Designing a nanobody against ribosomal protein bL17

The target is large ribosomal subunit protein bL17 from Sulfurihydrogenibium sp.

Target sequence: MRHRVKTKSFHRKKEQREALFINLAKSLILNGKVETTLPKAKALRSFVEKLVTLAKEDTIHSKRLVAQRLKDQKVAKKLYTEIAPLFKERNGGYTRIYKLENRRIGDGGEKALIEFVEYPS

Starting nanobody, numbered sequentially along the chain: QLQLQESGPGLVKPSETLSLTCTVSGGSISDDNYAWGWIRQPPGKGLEWIGHIIVGYGPQYNPSLENRVTISVDTSKNQFSLKLSSVTAADTAVYYCARMNRFSMGPGGSFYRGQGTLVTVSS

Backbone model:
């Protein structure tokens, strides 16, 4: 009961959190920006910037890995065909995070905007 | 027509705070398609990015200056400002306020700037 029940429930919650995180990363790629909490924005920066570095290699292998990480071939294609080429001359620093200037009363944590520093018009 | 006008003292004593204001007309600083920032050009040198702000979000600063710089907004006056503390002669420059395209701030990015104002740091 204890270990088996908690293990199964933990795996479902973990899968849900990972799916929500991946959807947030896809939203950043599709829209160029996304608002979220500061901890999630920092996690997205690490995740997405690694994908941009990988996509810049422009190989069959790198494209496959990008699609596997995003679990979405269309979003991966946008990243390696439209976004990564904008960073050809840059090594790292592909996104930036702005903190919400004022915390609202009653909010549980800091809000933030994460966006690409270059993005297709 | 968008216009940006810098204002503030042209002479600042060492160790004091440089304070400038940019008044925006022909557009709104609350337009979050843009960032509002400060750049400077020391005599005989290139442009140096100081920082920028988007209304509703916190500022971004040049890391070499971040411990001395504050950028703030006053939306009721359609103005944004720069404070640079503990100035030295090295801070003598022409200071420009600028509107920057939020998704085009890297190399080759364009911005709209004011005429600039010379600030001299001297006893």
């Amino acid at each position: 009961m204890r270990h088996r029940v908690k293990t199964k429930s933990f795996h479902r919650k973990k899968e849900q959190r990972e799916a929500l995180f991946i959807n947030l990363a896809k939203s950043l790629i599709l829209n160029g920006k996304v608002e979220t909490t500061l901890p999630k924005a920092k996690a997205l920066r690490s995740f997405v910037e690694k994908l941009v570095t990988l996509a810049k290699e422009d190989t069959i292998h790198s494209k496959r890995l990008v699609a596997q990480r995003l679990k979405d071939q269309k979003v991966a294609k946008k990243l390696y065909t439209e976004i990564a080429p904008l960073f050809k001359e840059r090594n790292g620093g592909y996104t930036r995070i702005y903190k919400l200037e004022n915390r609202r009363i009653g909010d549980g944590g800091e809000k933030a905007l994460i966006e690409f520093v270059e993005y297709p018009s | 027509q968008l216009q940006l006008q810098e204002s503030g003292p042209g002479l600042v004593k060492p160790s004091e705070t440089l304070s400038l204001t940019c008044t925006v007309s022909g557009g709104s600083i609350s337009d979050d398609n843009y960032a509002w920032g400060w750049i400077r050009q020391p005599p005989g040198k290139g442009l140096e990015w100081i920082g920028h702000i988007i209304v509703g979000y916190g500022p971004q600063y040049n890391p070499s200056l971040e411990n001395r710089v504050t950028i703030s907004v006053d939306t009721s006056k359609n103005q944004f400002s720069l404070k640079l503390s503990s100035v030295t002669a090295a801070d003598t420059a022409v200071y420009y306020c600028a509107r920057m395209n939020r998704f085009s701030m890297g190399p080759g990015g364009s911005f709209y700037r004011g005429q600039g104002t010379l600030v001299t740091v001297s006893s």

All structures and effects on binding here are computed rather than measured, with each outcome reflecting how a prediction rates the interface.

1. What does p.Gly106Arg, in the binder's CDR3 loop, do to the starting design? Predicted affinity decreases. The backbone of Gly106 hydrogen-bonds to target Glu118, but with arginine the binder has no reliably predicted placement. An acidic neighbor evidently does not guarantee that a positive charge helps. The starting design remains the incumbent, the best so far.

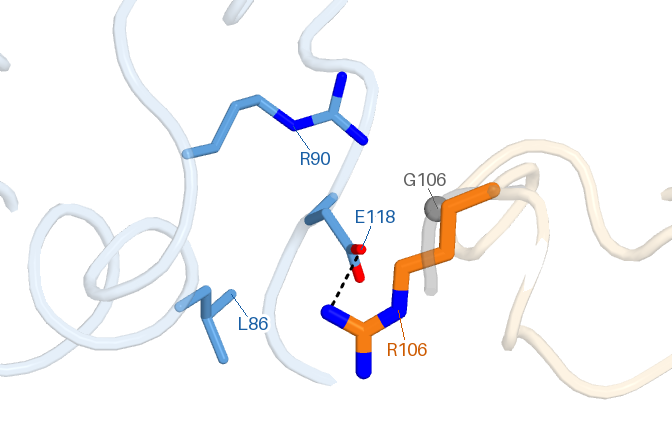
The p.Gly106Arg edit near target Arg90 and Glu118, with the old residue gray, the new one orange and the target's residues blue. In every panel, a dashed line is a polar contact in that particular model; some don't hold up in repeat predictions, and the text doesn't count them.

2. How does p.Arg102Gly, also in CDR3, compare with the incumbent? It is inferior by the score. Arg102 lies against target Glu115 and forms a salt bridge with it, while its backbone hydrogen-bonds to target Arg96. With glycine, the binding mode is uncertain. The salt bridge probably outweighs any repulsion from nearby target Lys33, though glycine may also loosen the loop.

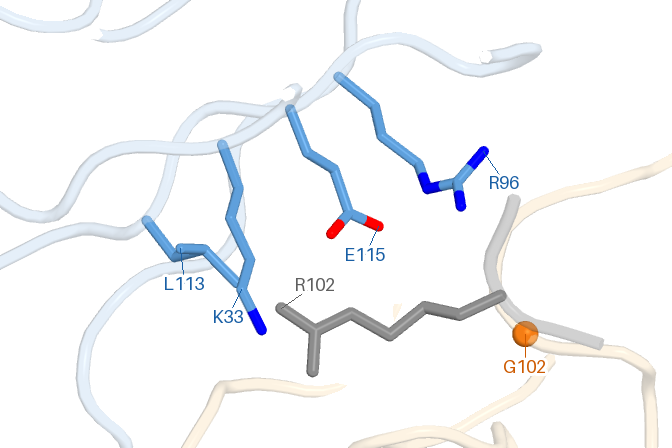
The p.Arg102Gly variant laid onto the earlier pose, with target Lys33, Arg96 and Glu115.

3. What happens when p.Gly106Arg is combined with p.Pro107Met? The pair is computed to be unfavorable. Gly106 has its backbone bond to target Glu118, and Pro107 only grazes target Arg90 and Glu118. The variant cannot be placed with confidence, so methionine fails to rescue the arginine edit, and its own effect is unknown.

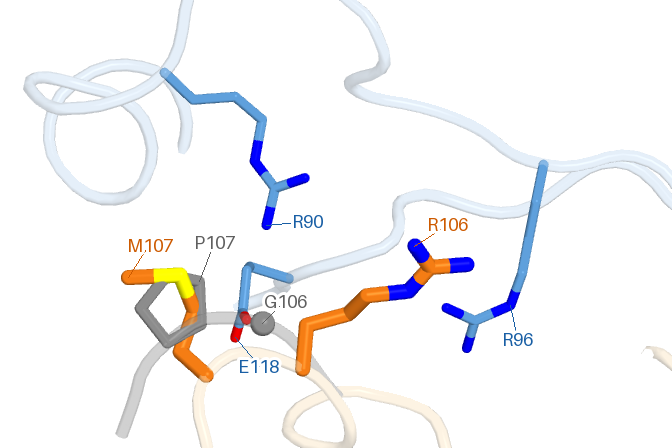
The p.Gly106Arg and p.Pro107Met edits, with target Arg90, Arg96 and Glu118.

4. What follows from p.Gln60Leu in CDR2 together with p.Ser104Arg in CDR3? The result is a predicted gain, and this variant becomes the incumbent. Gln60 hydrogen-bonds to the backbone of target Ile97 and rests on target Tyr98. Leucine gives up that bond and packs against both Arg96 and Tyr98 of the target. Arg104, like the serine, only brushes target Val117 and Glu118, but also reaches target Ser121. Binder Met105 gains a backbone hydrogen bond with target Val117. Nonpolar packing or a better-seated CDR3 could be responsible, and the edits cannot be credited separately.

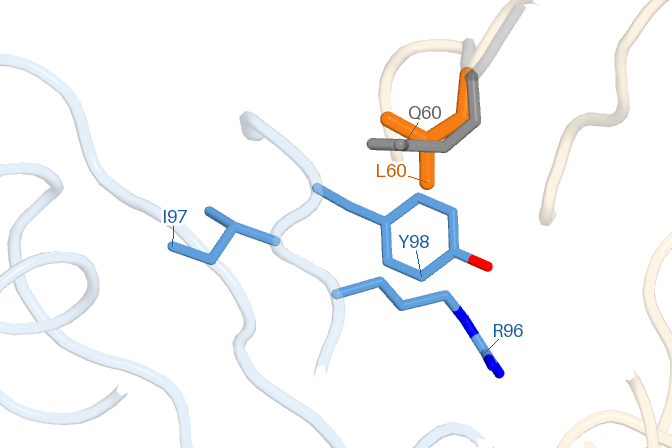
The p.Gln60Leu edit beside target Arg96, Ile97 and Tyr98.

5. How does the design respond to p.Gly58Leu in CDR2? Predicted affinity increases greatly, and the edit is carried forward. Leucine keeps glycine's backbone hydrogen bond with target Lys99 and adds packing against target Lys99 and Glu101. Binder Tyr57 now meets that lysine too. Charged residues have hydrocarbon stems, and leucine plausibly covers these while leaving the backbone pairing intact.

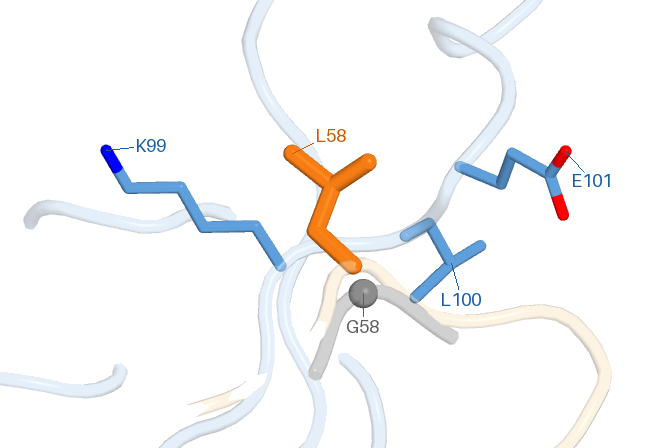
The p.Gly58Leu edit with target Lys99, Leu100 and Glu101.

6. What is the effect of p.Gly106Ser? Predicted affinity is essentially unchanged, so glycine stays. Serine preserves the backbone bond to target Glu118, lies against that residue, and adds hydrogen bonds to it and to target Arg90. A small side chain seems to fit, but its new bonds may only repay the cost of displacing water.

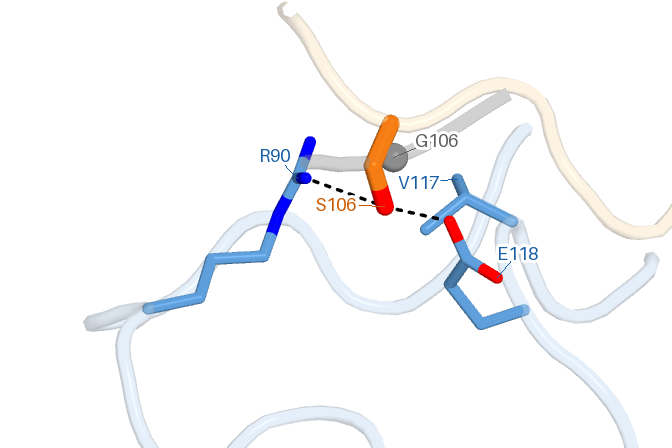
The p.Gly106Ser edit with target Arg90, Val117 and Glu118.

7. How do p.His52Tyr and p.Tyr57Trp fare together in CDR2? They bring a large predicted loss. His52 packs against target Tyr98 and hydrogen-bonds to it. Tyr57 hydrogen-bonds to target Glu35 and nestles against target Tyr98, Lys99, Leu100 and Leu113. No dependable arrangement emerges for the variant. Larger rings may crowd this patch, but either edit could be the cause.

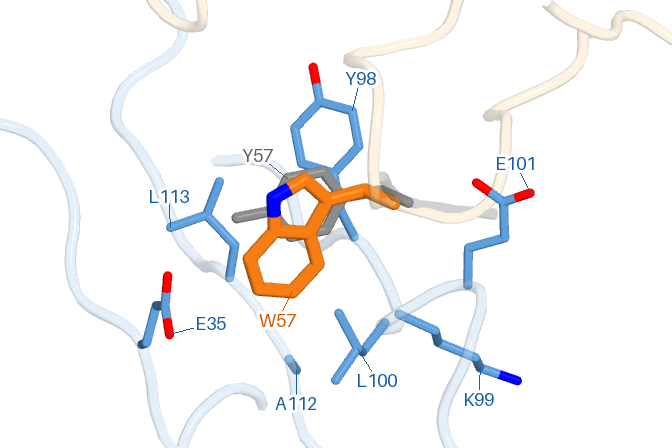
The p.Tyr57Trp edit among target Glu35, Tyr98, Leu100 and Leu113.

8. Where does p.Gly106Trp leave the design? It is expected to reduce affinity. Tryptophan makes no lasting contact with the target, the backbone bond to target Glu118 disappears, and binder Met105 loses its bond with target Val117. Since serine is tolerated and arginine is not, bulk here probably disturbs how the loop lies along the target.

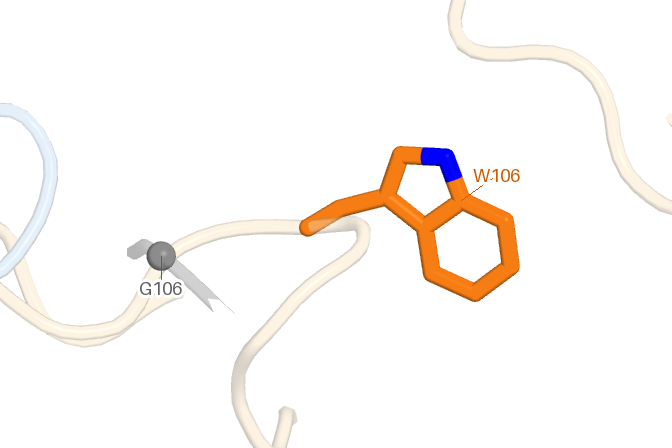
The p.Gly106Trp edit, with the old binder laid onto the new pose.

9. What does p.Tyr57His do? It is computed to be strongly unfavorable. Tyrosine's hydrogen bond and broad packing give way to a complex whose geometry is in doubt. Histidine is aromatic but shorter and more polar, so it likely cannot both cover target Leu100 and Leu113 and reach target Glu35.

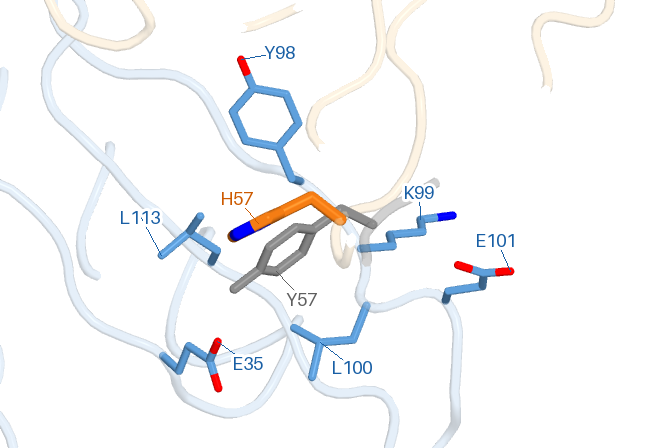
The p.Tyr57His variant laid onto the earlier pose, with target Glu35, Tyr98, Leu100 and Leu113.

10. How does p.Asn101Arg in the binder's CDR3 compare with the incumbent? The variant is superior by the score and takes its place. Neither asparagine nor arginine touches the target consistently, although binder His52 gains packing against target Arg96. The effect may be indirect, as contacts at the edited position do not explain it.

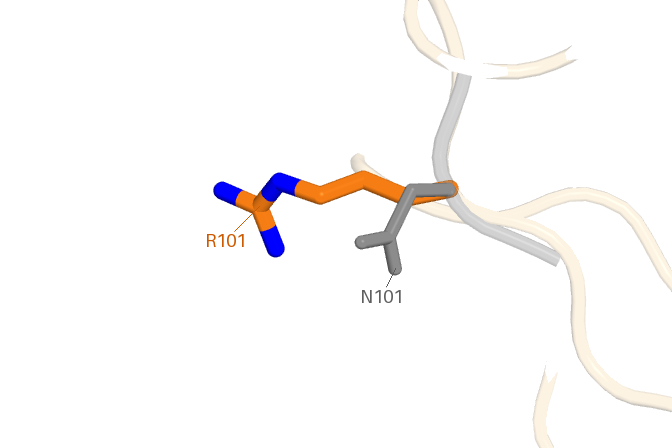
The p.Asn101Arg edit in the binder's CDR3.

11. What comes of p.Tyr57Gly? Predicted affinity decreases sharply. Glycine removes both the hydroxyl that bonds to target Glu35 and the ring that lies across target Tyr98, Lys99, Leu100 and Leu113. The prediction no longer settles on a convincing complex, which suggests that this side chain is an anchor.

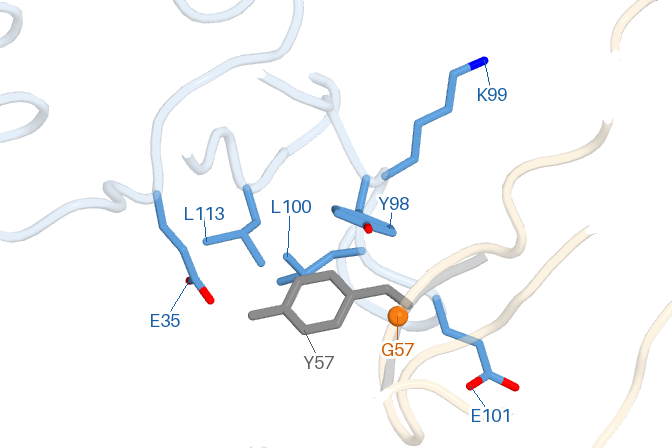
The p.Tyr57Gly variant laid onto the earlier pose, with target Glu35, Tyr98, Leu100 and Leu113.

12. What happens when p.His52Tyr is paired with p.Gly56Ala? The outcome is a predicted loss. Tyr52 still rests on target Tyr98, but it hydrogen-bonds to target Arg96 instead and loses histidine's packing against that arginine. Ala56 keeps glycine's backbone bond with target Glu101. The visible changes are at position 52, yet alanine could also strain the loop, so neither edit can be blamed alone.

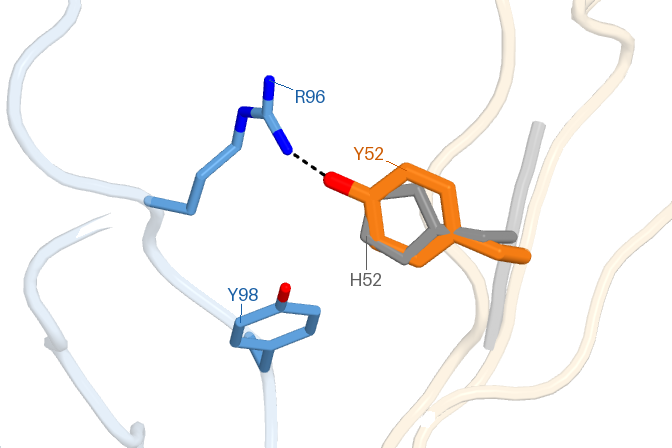
The p.His52Tyr edit beside target Arg96 and Tyr98.

13. How does the design fare with p.Tyr57Ala and p.Leu58Arg? It is far inferior by the score. The pair removes the tyrosine ring along with the leucine that covers target Lys99 and Glu101, and the binder's placement becomes unreliable. Earlier variants suggest that losing tyrosine could suffice, so little can be concluded about arginine at position 58.

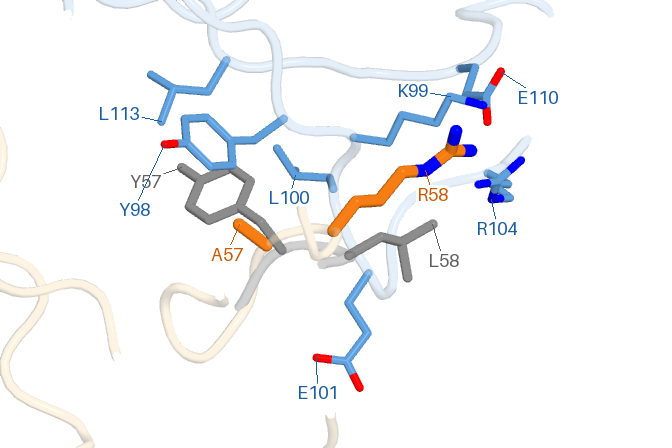
The variant with p.Tyr57Ala and p.Leu58Arg laid onto the earlier pose, near target Tyr98, Lys99, Leu100 and Glu101.

14. What do p.Leu60Val and p.Pro107Thr do together? They are computed to be about neutral, and neither is kept. Valine packs against target Arg96 and Tyr98 as leucine does. Pro107, which in the incumbent leans on target Arg90, gives way to a threonine whose backbone bonds to target Glu118. Both edits may be harmless, or their effects may cancel.

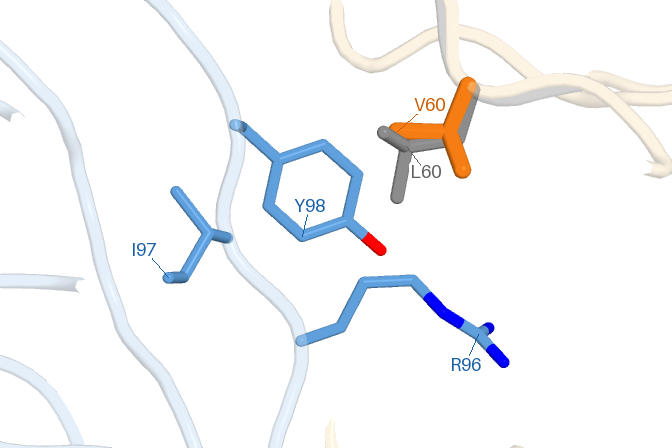
The p.Leu60Val edit with target Arg96, Ile97 and Tyr98.

15. What is the consequence of p.Tyr57Arg? It is expected to reduce affinity substantially. Arginine still lies against target Tyr98 and Leu113 and forms a salt bridge with target Glu115. However, the contacts with target Glu35, Lys99 and Leu100 vanish, and binder Phe103 loses its packing against target Lys33. A new charge pair apparently cannot replace the fit of the ring and hydroxyl.

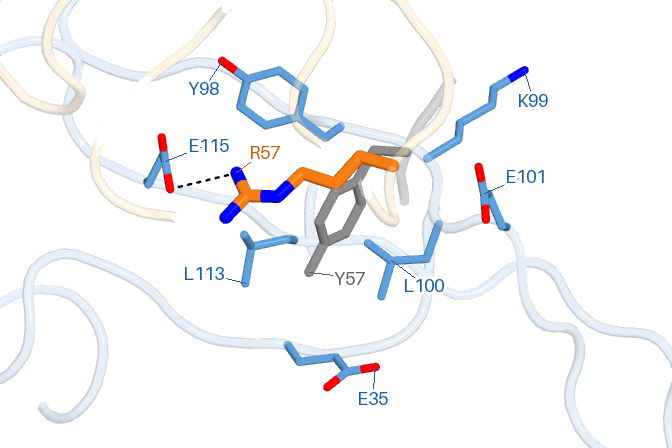
The p.Tyr57Arg edit with target Glu35, Tyr98, Leu113 and Glu115.

16. How does p.Leu60Trp compare? It is roughly level by the score, so the incumbent stands. Tryptophan meets the same target residues as leucine, Arg96 and Tyr98. Taken with the valine variant, this suggests a site that accepts nonpolar side chains of different sizes without rewarding extra bulk.

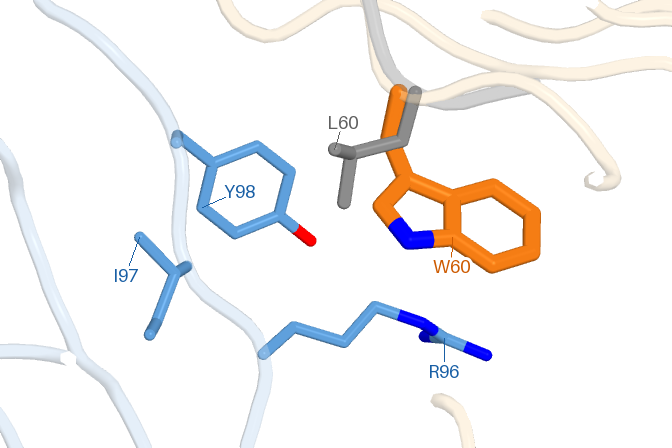
The p.Leu60Trp edit with target Arg96, Ile97 and Tyr98.

The best design overall is variant 10, which carries p.Gly58Leu, p.Gln60Leu, p.Asn101Arg and p.Ser104Arg. It shows a large predicted gain over the start, and its interface is modelled with confidence.

Final sequence: QLQLQESGPGLVKPSETLSLTCTVSGGSISDDNYAWGWIRQPPGKGLEWIGHIIVGYLPLYNPSLENRVTISVDTSKNQFSLKLSSVTAADTAVYYCARMRRFRMGPGGSFYRGQGTLVTVSS

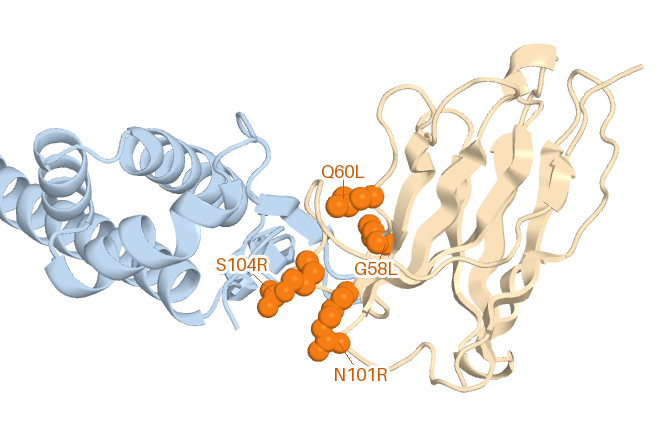
The whole final complex, with the target pale blue, the binder pale orange and the side chains that differ from the start as orange spheres.

On this target, the predictions favor a CDR2 that pairs its backbone with target Lys99 and Glu101 and covers the neighboring strand surface. Binder position 57 calls for tyrosine, with its ring on the patch around target Tyr98, Leu100 and Leu113 and its hydroxyl at target Glu35. Leucine at binder position 58 gives the clearest predicted gain from a single edit. Binder His52, Ile54 and a nonpolar residue at 60 complete the packing around target Tyr98.

In CDR3, the predictions favor keeping Arg102 opposite target Glu115. Binder Phe103, never varied, lies against target Gly32, Lys33, Glu115 and Tyr119, while the backbone of binder residues 103 to 106 hydrogen-bonds along target Val117 to Tyr119. Arginine is favored at binder position 101 for unclear reasons. Binder Arg104, which bonds to target Val117 and Ser121 in the final model, is supported only in combination with Leu60. Binder position 106 does best when small, as glycine or serine. The predictions argue against adding bulk there, stripping the side chain from Arg102 and, above all, replacing Tyr57.